Mutating a nanobody against a YgiT-type zinc finger protein

The target is a YgiT-type zinc finger domain-containing protein, possibly just one domain of it. Its binding site spans strands and a helical stretch, with hydrophobic side chains bordered by acidic ones. All structures and outcomes here are computed predictions, and none comes from an experiment.

The target sequence is: MKCTILGCPGEYEDRTVVHTVKQQGNVVVIDHVPAEVCSVCGDVLLTPDTIRRIEKLLDTMPQPAKAVPLYEFA

The starting binder, a nanobody, is: EVQLVESGGGLVQPGGSLTLSCAASGFTVRNAYMAWYRQAPGKKRELVAGILDIIAKVYMDSVKGRFTISRDNAKNSVYLQMNSLRAEDTAVYYCARNRRLGFDEDYVDHWGQGTLVTVSS

Structure prediction before any mutation:
Amino acid sequence: MKCTILGCPGEYEDRTVVHTVKQQGNVVVIDHVPAEVCSVCGDVLLTPDTIRRIEKLLDTMPQPAKAVPLYEFA
Amino acid sequence: EVQLVESGGGLVQPGGSLTLSCAASGFTVRNAYMAWYRQAPGKKRELVAGILDIIAKVYMDSVKGRFTISRDNAKNSVYLQMNSLRAEDTAVYYCARNRRLGFDEDYVDHWGQGTLVTVSS
């Protein structure tokens, strides 16, 4: 599909992305999220089904696959 | 106080274009889950498009490729560019802020007043 961003000549490509959700002061990082990403400008589209799967993950709060470092700037 | 004020609705011919604007106050749109919903006569309100955390977006299949949602952090505003409009796009369009990721109406913590879009020859 052609990119819908004005003036962008790119096309969306199927990729996985890292998606970050901030919820109740916590940061949740979700890796390998299926997405369509513009090859030129980097615009990201998630499907409604993918969003529903993320909602389920956030609602069930499973054991995380791993921890990542979080730093305060300053 | 949180406020969402939509503008840009109107009468347009099939195949035409409109840009809807949503001016936000009382919070910053940069880190918010923002979305457009619409309600056609006699139908339930449905999601049209949403901006998720960061730069990710979602579109319902019926508008994908024709509508573009965008955010302008400097003006604290959200837009819906609507192209190739069809009669079935006729609805009241609402700007919304969601308290969490997702598109259930139960997640909306603030609605705008709505702006009418009529697509008719």
């Amino acid at each position: 599909m052609k990119c819908t961003i004005l003036g962008c000549p790119g096309e969306y490509e199927d990729r996985t992305v890292v998606h970050t959700v901030k919820q109740q002061g916590n940061v949740v990082v979700i890796d390998h999220v299926p997405a369509e990403v513009c090859s030129v400008c980097g615009d990201v589209l998630l499907t409604p089904d993918t969003i529903r799967r993320i909602e389920k993950l956030l609602d069930t709060m499973p054991q995380p696959a791993k921890a990542v470092p979080l730093y305060e700037f300053a | 106080e949180v406020q969402l004020v939509e503008s840009g609705g109107g009468l347009v011919q099939p195949g035409g274009s409109l840009t809807l604007s949503c001016a936000a106050s009382g919070f910053t749109v940069r880190n918010a889950y923002m979305a457009w919903y619409r309600q056609a006569p006699g139908k339930k309100r449905e999601l049209v498009a949403g901006i998720l955390d960061i730069i990710a977006k979602v579109y319902m299949d019926s508008v994908k490729g024709r509508f573009t949602i965008s955010r302008d952090n400097a003006k604290n505003s959200v837009y819906l560019q609507m192209n190739s409009l069809r009669a079935e796009d006729t609805a009241v369009y609402y700007c919304a802020r969601n308290r969490r990721l997702g598109f259930d109406e139960d997640y909306v913590d603030h609605w705008g007043q709505g702006t009418l879009v009529t697509v008719s020859s």

Residues are numbered sequentially along each chain, not by an antibody scheme. The binder's CDR2 region pairs with the target strand running from Asp43 to Leu46. Its CDR3 loop lies against the target's helical stretch, which offers hydrophobic Pro48, Ile51 and Ile54 and acidic Glu55 and Asp59. Every mutation is made in the binder, on the best design so far.

The first design changes Arg100 to Gly in CDR3. The arginine forms a salt bridge with target Asp59. For this variant, we'd expect weaker binding than the starting design's. Glycine makes no lasting contact, and binder Tyr107 now rests against target Glu55 without hydrogen bonding to it. Losing these polar interactions probably accounts for the drop, and Arg100 stays.

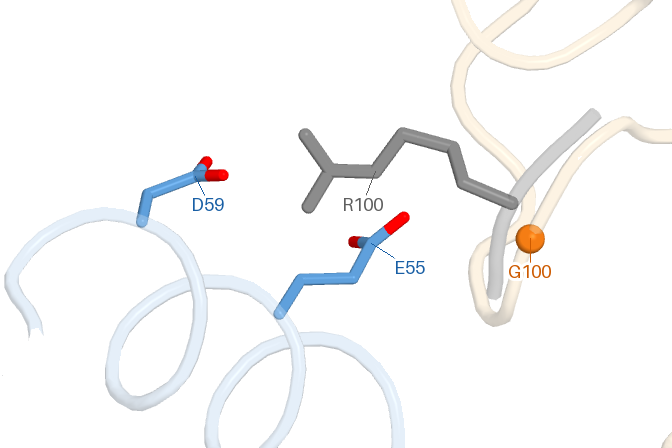
Arg100 to Gly near target Glu55 and Asp59, with the old side chain gray, the new one orange and target residues blue. These views use one predicted model apiece and draw its polar contacts as dashes; some don't hold up in repeat predictions, and the text doesn't count them.

Next comes Ala56 to Leu in CDR2, where alanine sits against target Val44 and Leu46. The variant shows reduced predicted binding and is set aside. Leucine touches the same pair, but binder Leu52 loses contact with target Leu46 and Ile51. Although binder Val58 gains contacts, the branched side chain may disturb the fit of its neighbors.

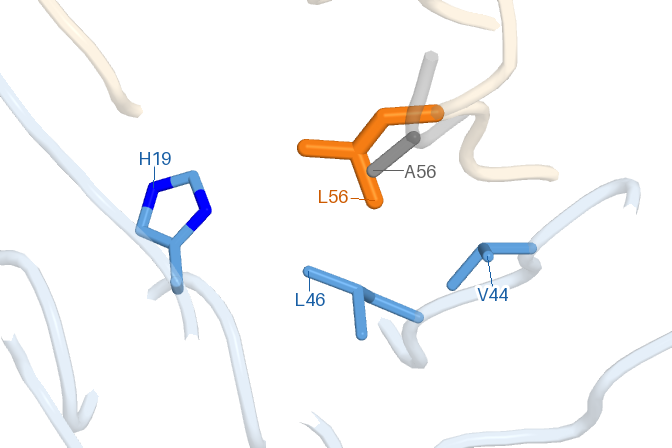
Ala56 to Leu, with target His19, Val44 and Leu46.

Lys57 to Leu alters a CDR2 residue that forms a salt bridge with target Asp43 and backbone hydrogen bonds with target Val44 and Leu46. Compared with the starting design, it produces much looser predicted binding. The variant cannot be placed on the target with confidence, so its contacts are unknown. The charge pair may help hold the two backbones in register, and lysine is retained.

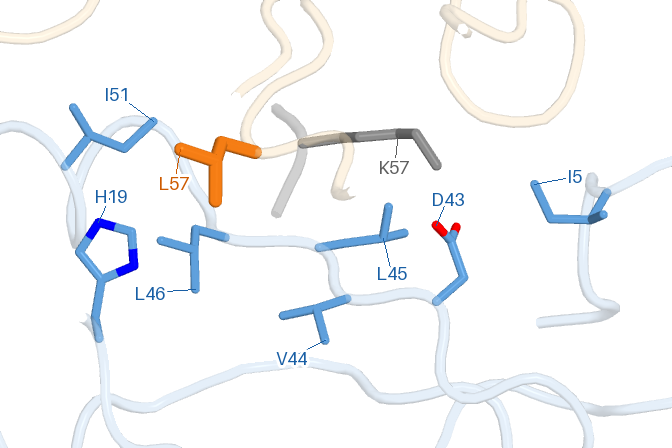
Lys57 to Leu, laid onto the earlier design's pose beside target Asp43 to Leu46.

In CDR3, Leu101 to Val shortens a side chain that touches target Ile54. Should the binder carry it, its affinity is predicted to hold roughly steady. Valine only grazes target Ile51, Ile54, Glu55 and Leu58, which suggests that close packing here contributes little. With no clear gain, leucine stays.

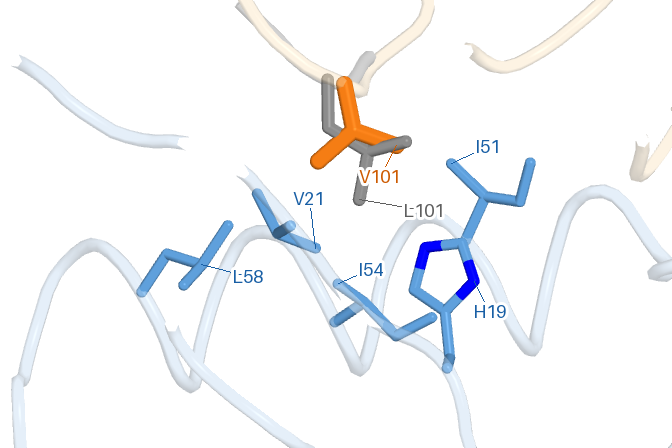
Leu101 to Val, with target Ile51, Ile54 and Leu58.

Arg100 to Tyr puts an aromatic ring in place of the partner of target Asp59. We'd expect this variant to bind more weakly than the starting design. Tyrosine lies against target Gln23, and other CDR3 residues gain contacts, but the salt bridge is gone, as is the hydrogen bond from binder Tyr107 to target Glu55. Added packing apparently cannot replace them, so arginine remains.

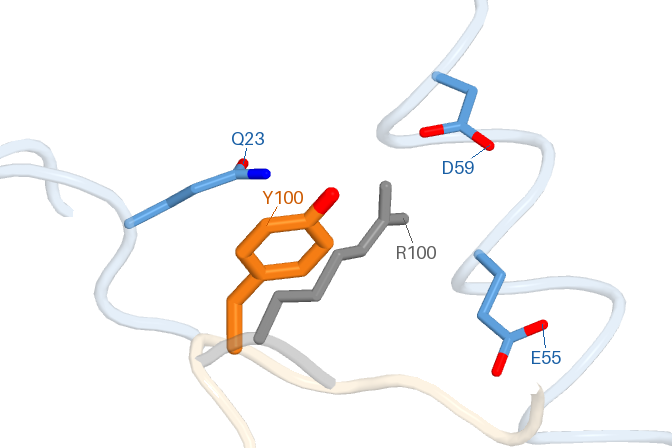
Arg100 to Tyr, with target Gln23, Glu55 and Asp59.

Phe103 to Leu changes a CDR3 residue resting on target Pro48 and Ile51. The variant shows improved predicted binding and becomes the best design so far. Leucine keeps both contacts, adds target Arg52 and makes a backbone hydrogen bond to target Glu55, against which binder Tyr107 now also packs. A smaller hydrophobic side chain probably lets the loop settle more closely against the helix.

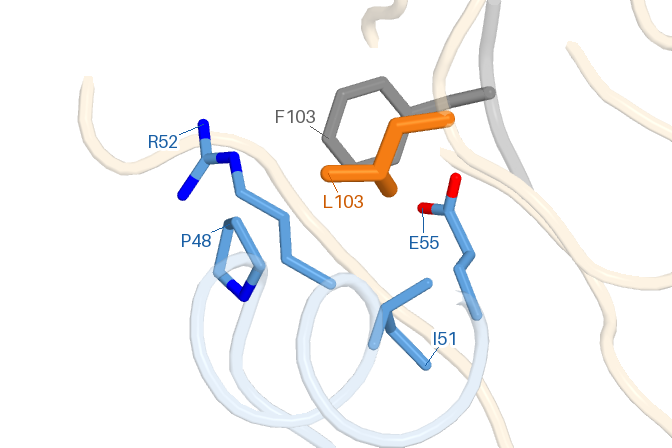
Phe103 to Leu, with target Pro48, Ile51, Arg52 and Glu55.

With Leu103 carried forward, Gly102 to Tyr enlarges a residue that only brushes target Ile51 and Glu55. This produces looser computed binding than the best design so far. The tyrosine packs against target Glu55, bonds to it through the backbone and hydrogen bonds to target Asp59, but binder Tyr107 loses its hold on Glu55. The new contacts may displace better ones, or the loop may need glycine's flexibility. Glycine is kept.

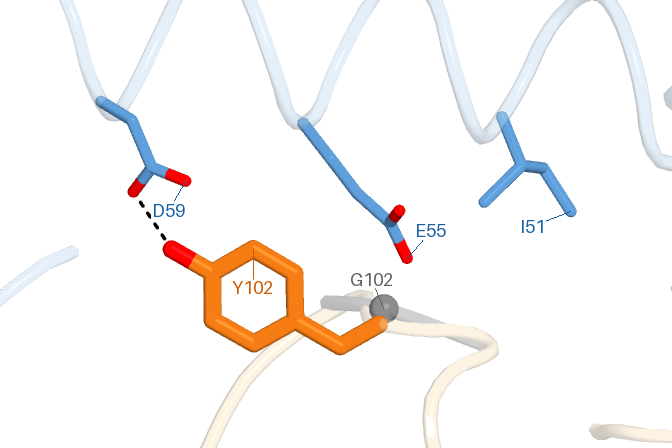
Gly102 to Tyr, with target Ile51, Glu55 and Asp59.

Tyr59 to Arg replaces a CDR2 ring that leans on target Leu45. With this mutation, affinity is predicted to fall sharply, so tyrosine stays. Arginine still touches Leu45, and both it and binder Thr68 gain hydrogen bonds to target Thr4. These contacts do not explain the loss, though the ring may help support the binder's own structure.

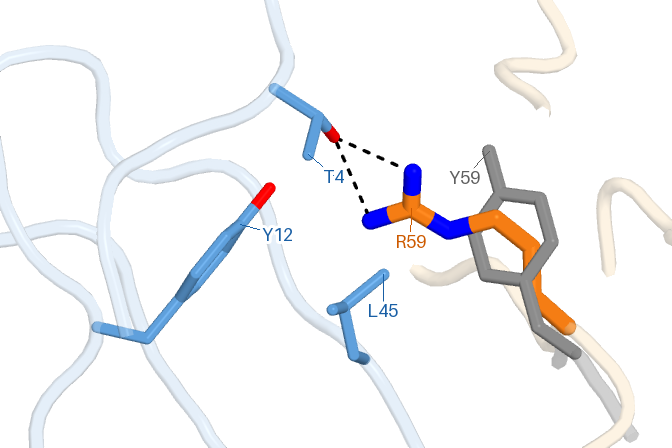
Tyr59 to Arg, with target Thr4, Tyr12 and Leu45.

In CDR1, Asn31 to Glu adds a negative charge at a position with no stable target contact. We'd expect binding on par with the best design so far. Glutamate finds no partner either, although binder Leu101 picks up target His19. The position seems to lie outside the working interface, and the mutation is not kept.

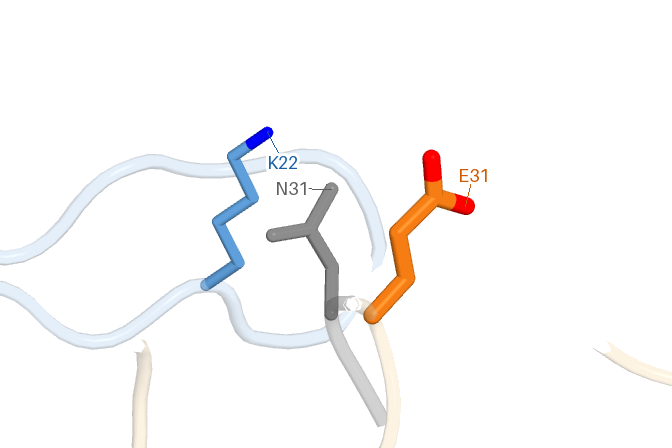
Asn31 to Glu, with target Lys22.

Val58 to Tyr enlarges a CDR2 side chain that touches target Pro48 and Ile51. The variant shows essentially unchanged predicted binding, and the best design so far keeps valine. Tyrosine contacts only Ile51, which binder Leu101 no longer reaches. One hydrophobic arrangement appears to be traded for another of similar worth.

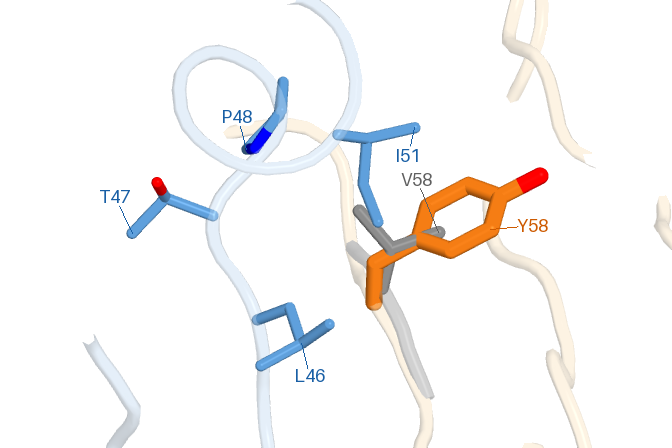
Val58 to Tyr, with target Leu46, Thr47, Pro48 and Ile51.

Ala56 to Leu is now tried alongside Leu103, a setting in which the alanine touches only target Val44. It produces looser modelled binding and is dropped. Leucine reaches target His19 and Leu46, but despite some gains elsewhere, binder Leu52 loses target Leu46 and binder Tyr107 loses its hydrogen bond to target Glu55. Leu52 is disturbed in both designs with this mutation, making that a plausible cause.

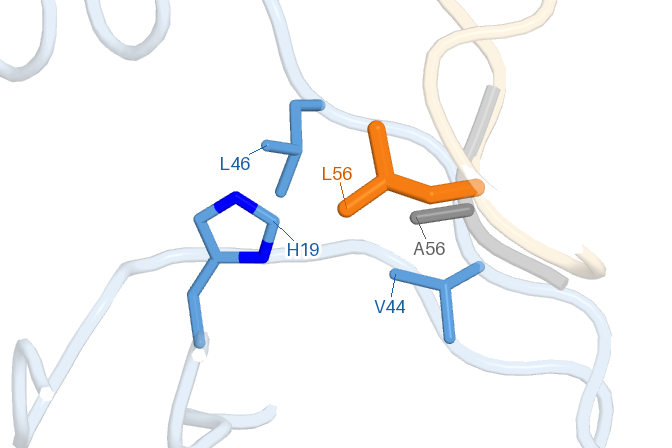
Ala56 to Leu, with target His19, Val44 and Leu46.

Lys57 to Glu reverses the charge of the residue that pairs with target Asp43 and bonds to the adjoining backbone. Should the binder carry it, its predicted affinity falls steeply. No reliable pose emerges, but repulsion between the glutamate and Asp43 is a likely contributor. Lysine remains in place.

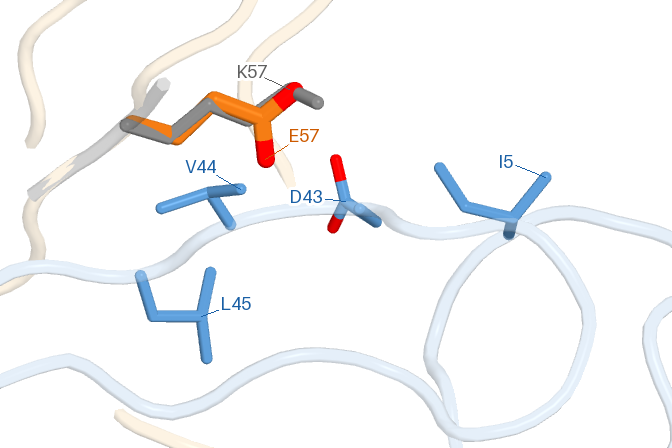
Lys57 to Glu, laid onto the earlier design's pose near target Ile5, Asp43, Val44 and Leu45.

Leu101 to Ile reshapes a side chain that now contacts target Val21, Ile51 and Ile54. Here we'd expect binding comparable to the best design so far. Isoleucine keeps the latter two and exchanges Val21 for target His19. Together with the valine result, this suggests that the position tolerates several aliphatic shapes. Leucine is retained.

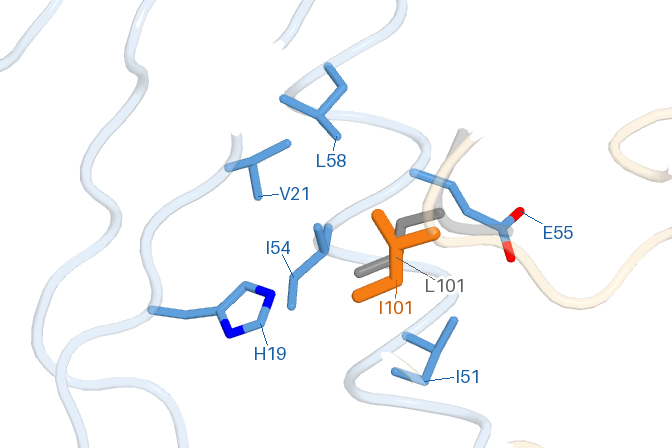
Leu101 to Ile, with target His19, Val21, Ile51 and Ile54.

Ala56 to Lys puts a long, charged side chain where alanine meets target Val44. The variant shows about the same predicted binding and is not adopted. Lysine touches target Val44 and Leu46, binder Ile55 gains a backbone hydrogen bond to Val44, and binder Tyr107 loses its bond to target Glu55. Binder Leu52 keeps its contacts, so leucine's problem at position 56 may be its branched shape more than its size.

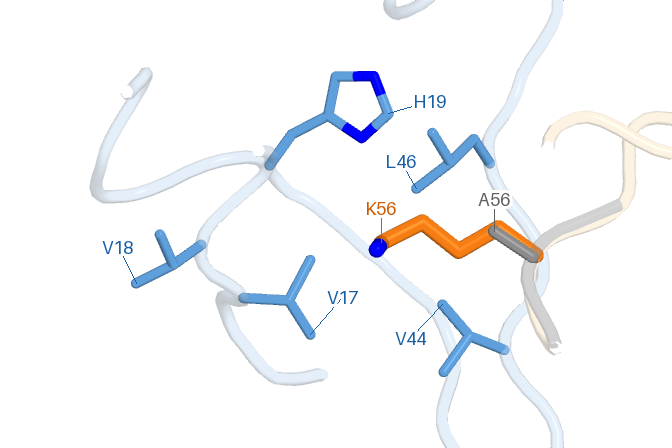
Ala56 to Lys, with target His19, Val44 and Leu46.

Leu103 to Ser places a small polar group where leucine covers target Pro48, Ile51 and Arg52. Compared with the best design so far, it produces looser predicted binding, and leucine stays. The backbone hydrogen bond to target Glu55 survives, but all three packing contacts vanish, and binder Met60 leaves Pro48. Smallness alone is apparently not enough, as this patch seems to need hydrophobic cover.

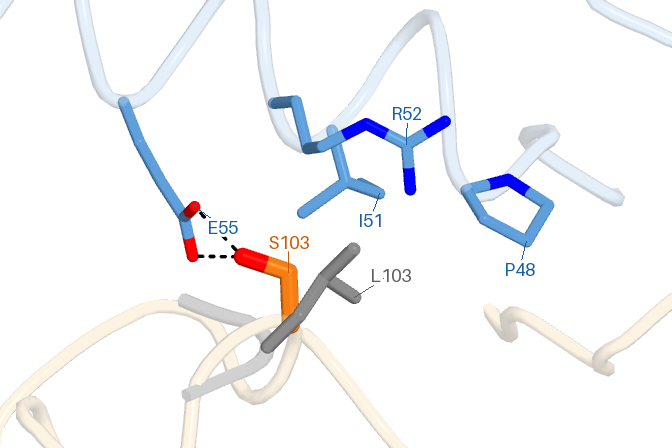
Leu103 to Ser, with target Pro48, Ile51, Arg52 and Glu55.

Lys57 to Asp swaps the salt-bridge partner of target Asp43 for a short acid. With this change, affinity is expected to drop a long way, and it is discarded. As with glutamate, the complex cannot be modelled confidently. Both results fit the idea that a negative charge is poorly tolerated opposite Asp43.

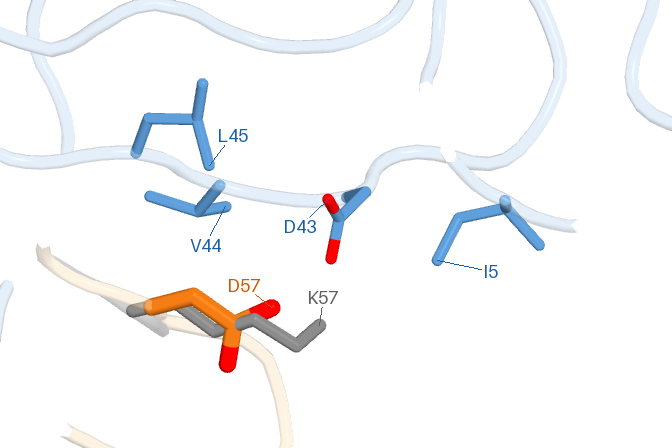
Lys57 to Asp, laid onto the earlier design's pose near target Ile5, Asp43, Val44 and Leu45.

Lys57 to Ile sets an uncharged, branched side chain in place of that same partner of target Asp43. We'd expect weaker binding than the best design so far, so lysine stays. The salt bridge is lost, but isoleucine preserves the backbone bonds to target Val44 and Leu46 and rests on target Leu45. Its preference for strand conformations may explain why it costs less than leucine did, although the two were tried in different backgrounds.

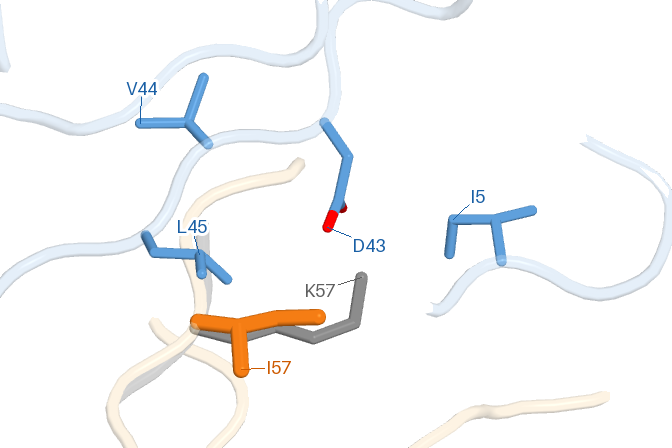
Lys57 to Ile, with target Ile5, Asp43, Val44 and Leu45.

Ile55 to Gly removes a CDR2 side chain that lies against target Val44. The variant shows improved computed binding and becomes the best design so far. Glycine only skims target Asp43, but binder Ile54 now meets target His19, and binder Ala56 gains target Leu46 as binder Leu52 loses it. Glycine's backbone freedom may allow the loop to seat its neighbors better.

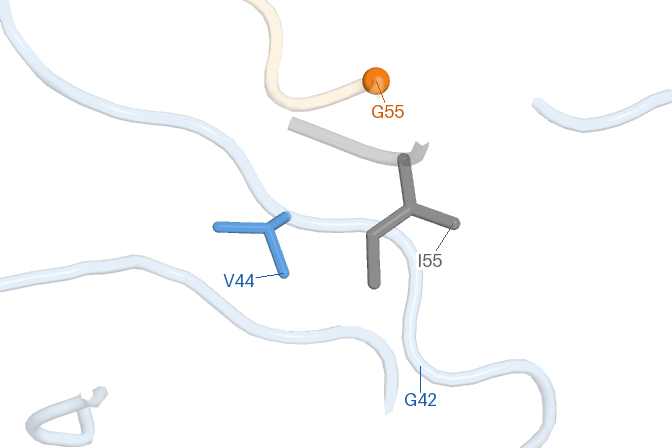
Ile55 to Gly, with target Gly42 and Val44.

With Gly55 and Leu103 both in place, Val58 to Tyr again replaces the valine touching target Pro48 and Ile51. It produces tighter predicted binding and is kept. Tyrosine contacts Ile51, binder Thr68 gains target Thr4, and binder Leu101 shifts from target Ile51 to Glu55. Meanwhile binder Tyr59 leaves target Leu45, and binder Leu103 loses its backbone bond to Glu55. These exchanges do not clearly explain the gain, but since the mutation was neutral earlier, Gly55 may help the loop accommodate the ring.

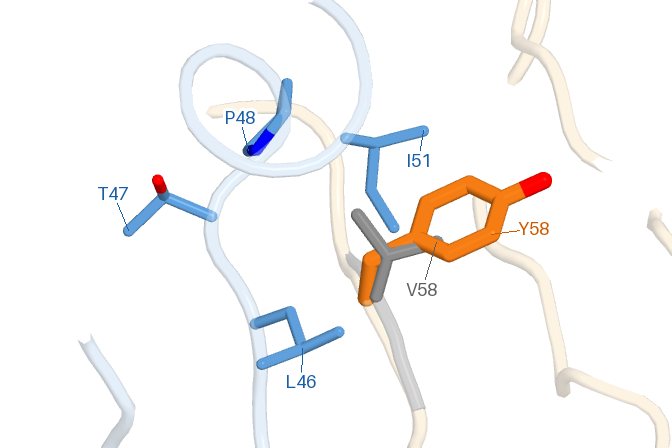
Val58 to Tyr, with target Leu46, Thr47, Pro48 and Ile51.

The best design overall combines Ile55 to Gly, Val58 to Tyr and Phe103 to Leu. It is predicted to bind far better than the starting design, and its interface is modelled with confidence.

Its sequence is: EVQLVESGGGLVQPGGSLTLSCAASGFTVRNAYMAWYRQAPGKKRELVAGILDIGAKYYMDSVKGRFTISRDNAKNSVYLQMNSLRAEDTAVYYCARNRRLGLDEDYVDHWGQGTLVTVSS

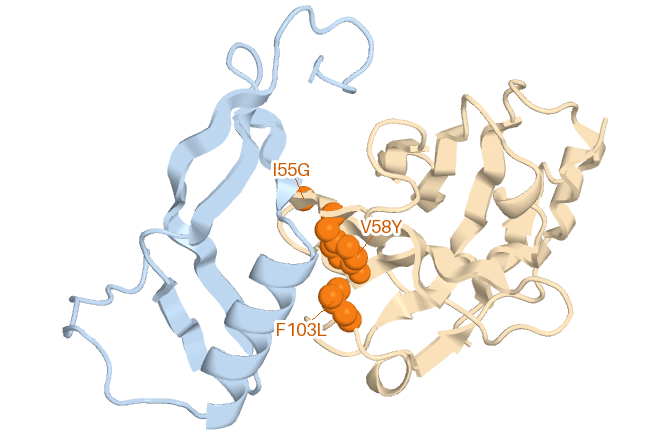
The whole final complex, with the target pale blue, the binder pale orange and the side chains that differ from the start as orange spheres.

Against this target, the predictions favor a hydrophobic center flanked by positive charges. Binder Lys57 appears especially important, pairing with target Asp43 while its backbone bonds to target Val44 and Leu46. Binder Arg100 supplies the charge opposite target Asp59. Binder Lys64 also pairs with target Glu36, and binder Tyr107 bonds to target Glu55, though neither was mutated.

Over target Pro48 and Ile51, the predictions prefer leucine to phenylalanine or serine at binder position 103. They favor glycine at binder positions 55 and 102, tyrosine at 59, and tyrosine at 58 once Gly55 is present. Position 101 accepts leucine, isoleucine or valine, and position 56 accepts alanine or lysine. The changes they disfavor are removing the positive charge at 57 or 100, placing an acid opposite target Asp43, and introducing leucine at 56, arginine at 59, tyrosine at 102 or serine at 103.